User: The target is a type II toxin-antitoxin system PemK/MazF family toxin from Roseobacteraceae.

Target sequence: MQRFMAIKFHPGQGAVVRCDYTKGGFQPPEMVKIRPAVVLCQRPRFRKGLLTIVPLSTSAPAPQMNYHCKVHVGGLPGFPMPECWVKADMIATVSFERVDLFRLSRDRQTGRRTYLEKFLSTHDFEKVQACVRAALNL

Starting minibinder: QRDRGGDEEEDEADRWFHTASNFLRRNVGLAAHRRFMALGRTLTTKELIRALLDMVDDPEMREYAREMLQ

Expert: All structures and binding effects here are computed, and none has been measured.

User: What does D11F/E67Y do? Binder D11 forms salt bridges with target R103, R106 and R113, and binder E67 with target K48.

Expert: It is predicted to impair binding severely, leaving no reliable binding mode. Uncharged rings probably suit these basic partners poorly. The starting design remains the baseline.

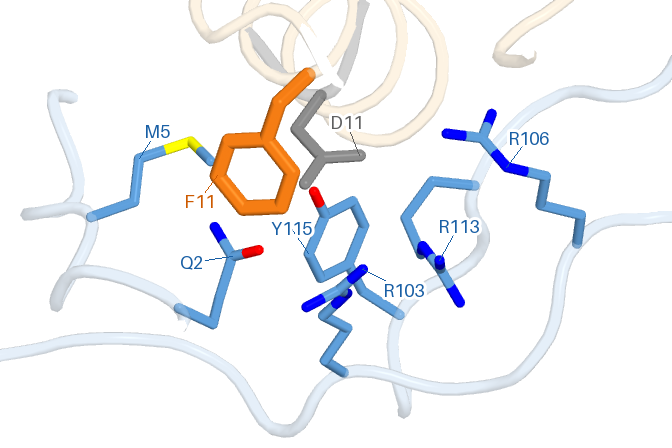
D11F overlaid on the earlier pose near target R103, R106 and R113, with the old side chain gray, the new one orange and target residues blue. Dashes in these pictures mark polar contacts in a single prediction; some don't hold up in repeat predictions, and the text doesn't count them.

User: And E12N/R15S? In helix 1, E12 grazes target M5. R15 hydrogen-bonds to the M5 backbone, lies against L101 and Y115, and pairs with D100.

Expert: The predicted loss is large, and the binder's placement becomes uncertain. Serine is probably too short to reach those partners.

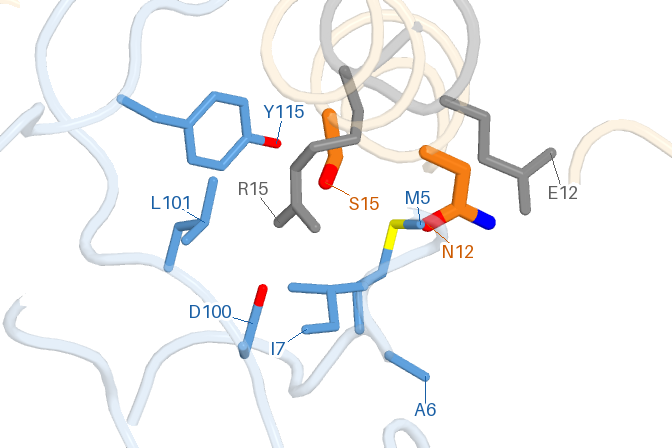
R15S/E12N near target M5, D100 and Y115.

User: What about H18Y/E60D? H18 rests against target Y115, while E60 in helix 4 has no lasting contact.

Expert: This is predicted to strengthen binding greatly and becomes the baseline. The binder shifts, and Y18 touches target Y115 and E117 and hydrogen-bonds to their backbones. D60 meets target F9 and pairs with R43 and K48, while binder E67 loses K48. Either the larger ring or the new charge pairs could explain the gain.

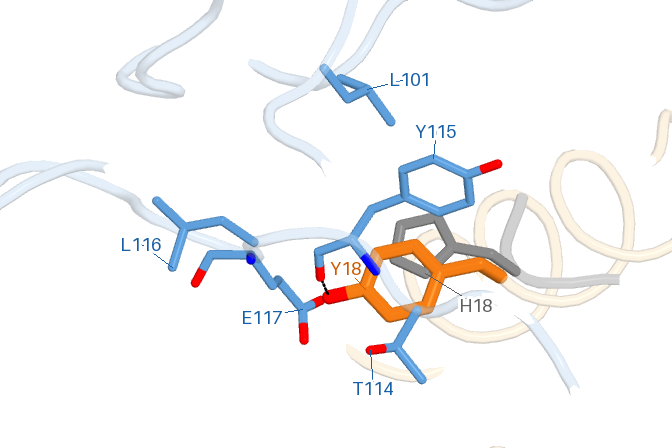
H18Y near target Y115 and E117.

User: Next is E12M/R15Q/T19F/N22R. E12 now touches target M5 and pairs with K8, R15 keeps its contacts, T19 touches F9, and N22 touches E117.

Expert: The predicted effect is positive, so all four carry forward. M12 lies against target M5, and Q15 hydrogen-bonds to D100 and the M5 backbone. F19 nestles among target I7, F9, P11 and L101, and R22 bonds to the P11 backbone. Filling that hydrophobic patch plausibly helps, though no mutation is isolated.

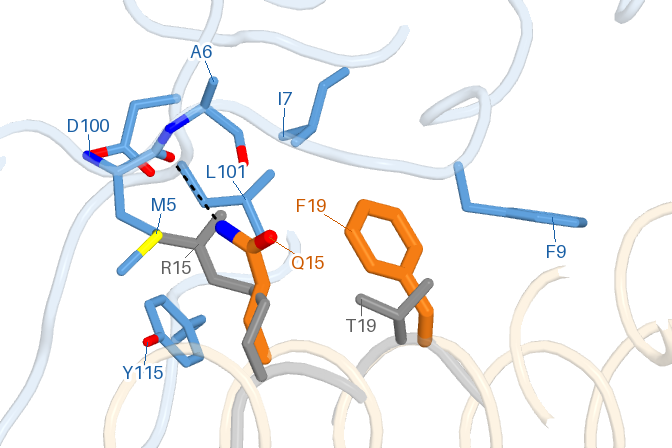
R15Q/T19F near target M5, I7, F9 and L101.

User: How does F23L/R41W fare? F23 contacts target F9, and R41 in helix 2 contacts target Q109.

Expert: Predicted binding weakens sharply, with no dependable complex. Losing an aromatic partner for F9 or adding bulk beside Q109 may be responsible.

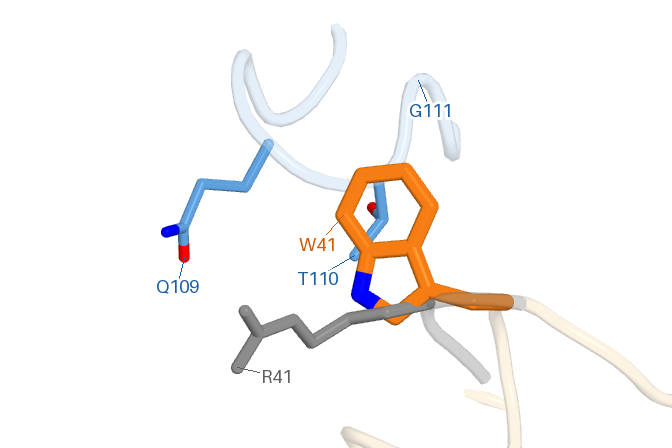
R41W near target Q109 and T110.

User: And Q15H/L48W? Besides its hydrogen bonds, Q15 touches target I7 and Y115. L48 in helix 3 brushes target R112.

Expert: A large loss is predicted, and the binder finds no clear position. A rigid histidine may not reproduce glutamine's bonds, and tryptophan could disturb the fold.

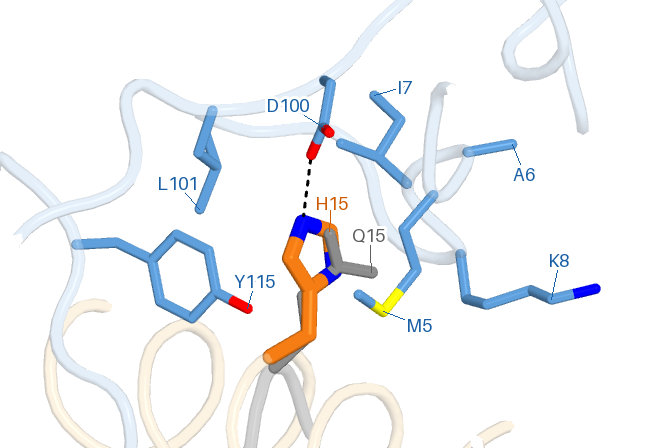
Q15H near target M5, I7 and D100.

User: What about D14E/Q15T? D14 pairs with target R106, lies along R112 and R113, and bonds to the R113 backbone. Q15 links target M5 and D100.

Expert: The predicted effect is strongly negative, with no trustworthy arrangement. Glutamate keeps the charge but may overreach, while threonine may fall short.

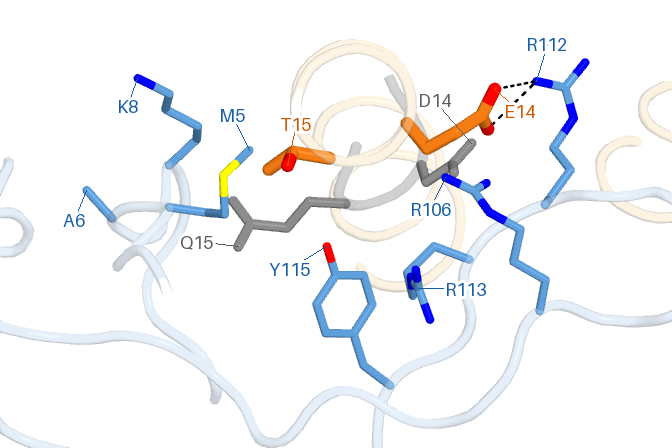
D14E/Q15T near target M5, R106, R112 and R113.

User: Then F17M/F23Y? F17 rests on target R112, and F23 on target F9.

Expert: It is predicted to weaken binding. Neither new residue holds a steady contact, and Q15 loses its bonds to target M5 and D100. Phenylalanine's flat, nonpolar face may fit these spots better.

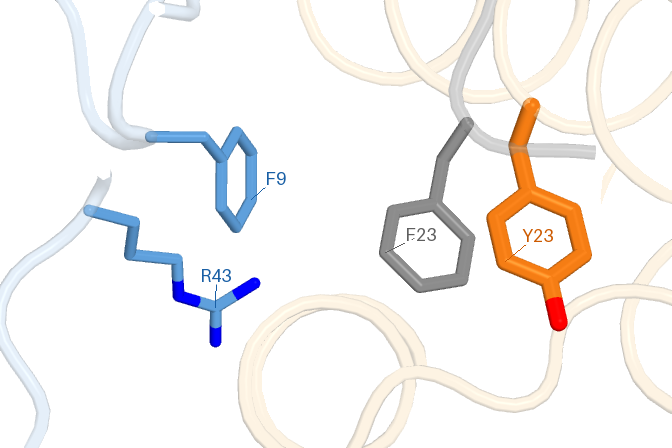
F23Y near target F9 and R43.

User: What does D3L/R22I/M61S/Y64H do? D3 has no regular partner, and R22 contacts target P11 and E117. M61 and Y64 touch target F9, with Y64 also reaching K8.

Expert: It is predicted to impair binding greatly. L3 skims target R106, and I22 touches E117 and F119 but cannot make the P11 hydrogen bond. S61 loses contact and H64 turns to target R43. Binder F23 also leaves F9, so uncovering that ring is a likely cost.

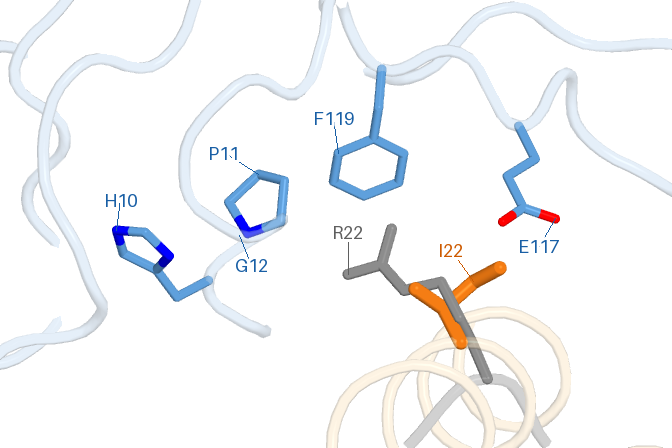
R22I near target P11, E117 and F119.

User: And E10D/F19N/R25A/R41K? E10 grazes target R106, F19 fills the hydrophobic patch, R25 pairs with target E117, and R41 touches Q109.

Expert: The predicted loss is large. The binder moves, and D10, A25 and K41 hold no steady contacts. N19 bonds to the backbone of target K8 and F9 but misses P11 and L101. Those bonds probably cannot replace the buried ring and lost salt bridge.

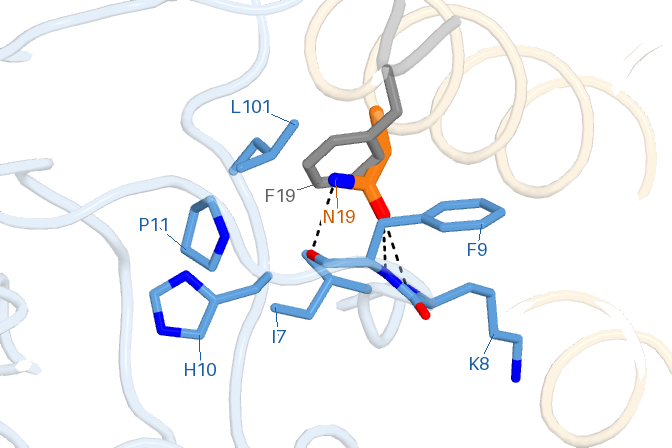
F19N near target I7, K8, F9 and L101.

User: How about E10S/Q15M/F17Y/F19L? E10 lies near target R106, Q15 bonds to M5 and D100, F17 touches R112, and F19 sits beside I7 and F9.

Expert: Binding is predicted to weaken drastically, and the complex is unresolved. Methionine lacks glutamine's amide and leucine covers less surface than phenylalanine, either of which could contribute.

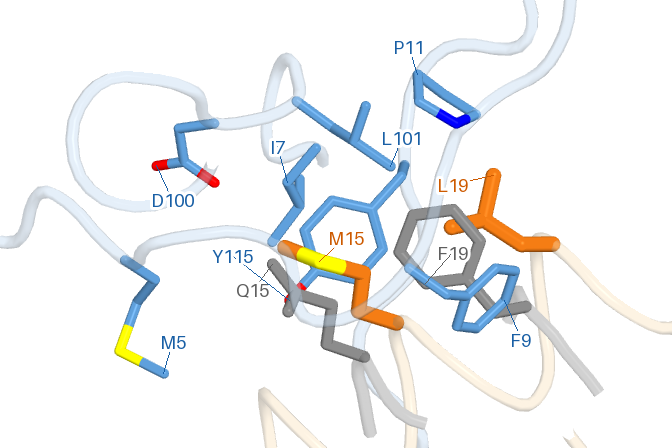
Q15M/F19L near target M5, I7, F9 and D100.

User: And Q15S/L43V? Q15 has those same partners, and loop residue L43 lightly touches target R112.

Expert: The predicted effect is strongly negative, without a credible docking position. Serine at 15 again accompanies a loss, suggesting that reach matters, though it never appears alone.

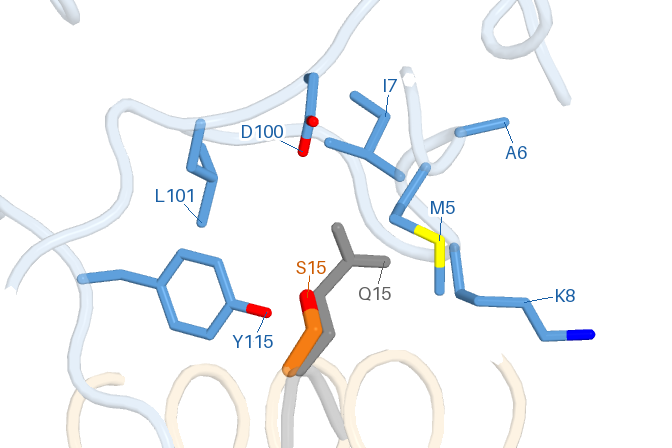
Q15S near target M5, D100 and Y115.

User: What about R26W/M61Q? R26 pairs with target E117 and touches F119, while M61 touches F9.

Expert: A large predicted loss follows, with the binder's location in doubt. Tryptophan may be too bulky here, and glutamine is a more polar neighbor for F9.

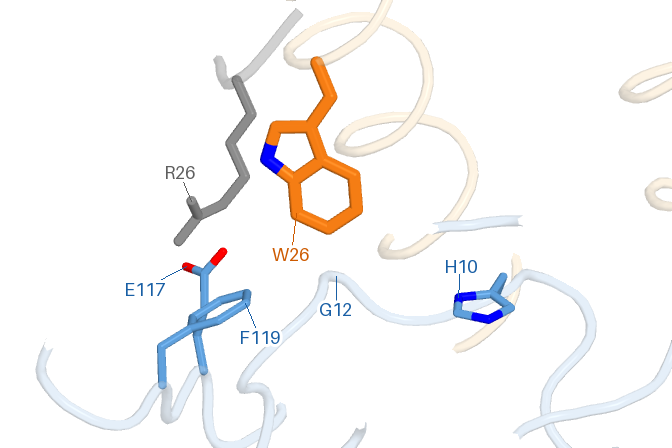
R26W near target E117 and F119.

User: And R26W/D58E? R26 again starts beside target E117 and F119, and loop residue D58 pairs with target R43.

Expert: This too is predicted to impair binding severely. W26 only skims E117 and F119, and E58 loses R43. Tryptophan is common to both candidates, which suggests a poor fit without proving it.

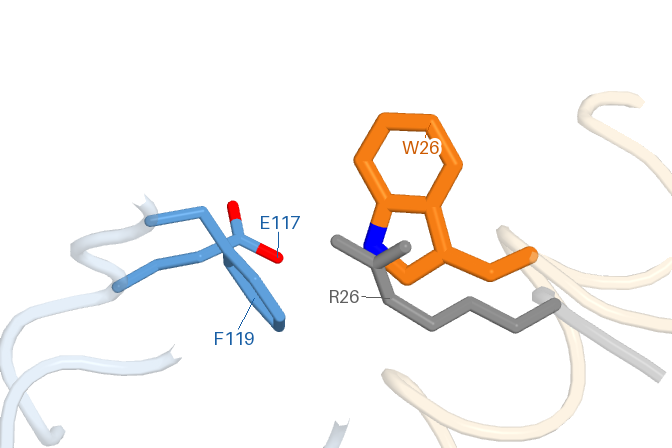
R26W beside target E117 and F119.

User: What does D11E/R26D do? D11 now touches target M5 and pairs with R103, and R26 has its E117 salt bridge.

Expert: It is predicted to improve binding and becomes the baseline. E11 keeps the R103 pairing. D26 sits near target E117, a like charge, but binder R22 gains a salt bridge to E117. That may compensate, though the contacts do not clearly explain the gain.

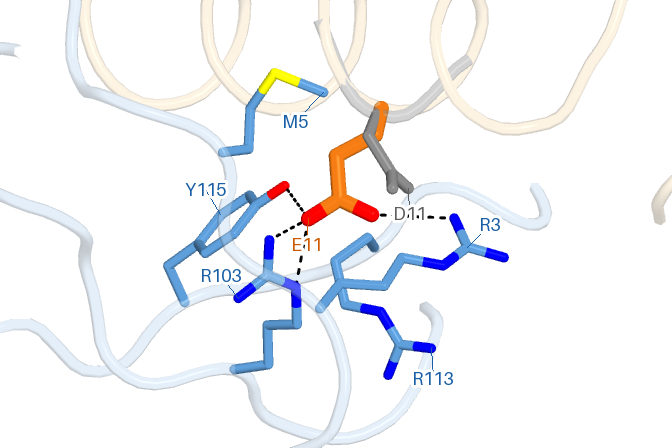
D11E near target M5 and R103.

User: How does F36L/L43K fare? F36 in helix 2 has no stable target contact, and L43 brushes target R112.

Expert: There is a large predicted loss. Neither new residue engages the target, yet Q15 and F19 lose target I7, and F23 loses F9. Altered packing within the binder may displace helix 1.

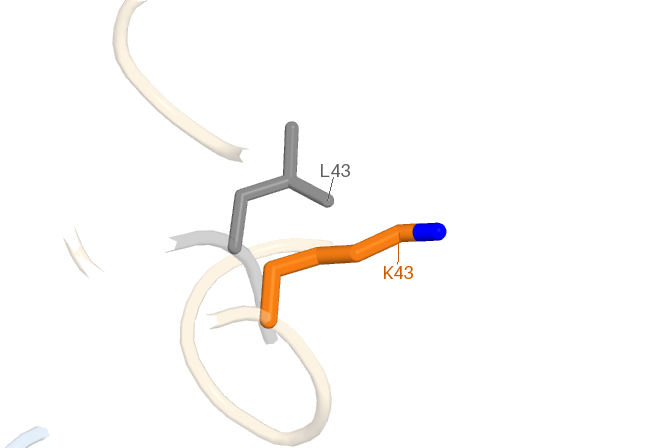
L43K, with no target residue close enough to draw.

User: And H33Y/L69A? Neither H33 in helix 2 nor L69 in helix 4 makes steady target contact.

Expert: The predicted effect is negative. Both positions stay unengaged, but F23 loses target F9, and D58 and D60 lose target R43. The cause is probably indirect.

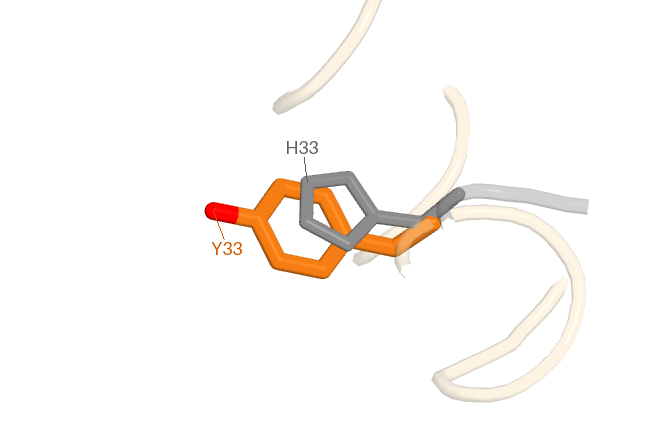
H33Y, with no target residue near enough to show.

User: Which design is best overall?

Expert: The one carrying D11E/E12M/R15Q/H18Y/T19F/N22R/R26D/E60D, with a large predicted gain over the start and a confidently modelled interface.

Final sequence: QRDRGGDEEEEMADQWFYFASRFLRDNVGLAAHRRFMALGRTLTTKELIRALLDMVDDPDMREYAREMLQ

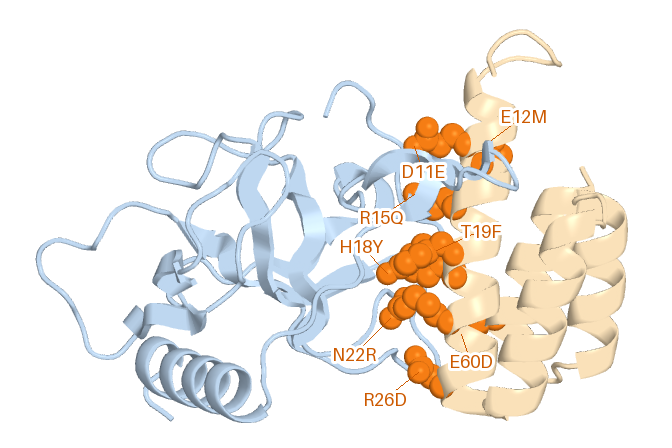
The final complex, with the target pale blue, the binder pale orange and side chains that differ from the start as orange spheres.

User: What does this target want from a binder?

Expert: The predictions favor a helix 1 with a nonpolar center and charged flanks. Binder F19 fills the patch of target I7, F9, P11 and L101, while F23, M61 and Y64 surround F9. Binder Y18 lies against target Y115, F17 against R112, and M12 against M5. Position 15 suits a long hydrogen-bond donor, glutamine or arginine, that reaches the target's M5 backbone.

Acids at binder 11 and 14 meet target R103 and R106, and aspartates at 58 and 60 meet R43, with D60 also reaching K48. Arginines at binder 22 and 25 pair with target E117.

The predictions disfavor short residues at 15, smaller ones at 19, tryptophan at 26, uncovering target F9, and disturbing binder residues that may support the fold. Since every candidate combines mutations, these preferences remain inferences.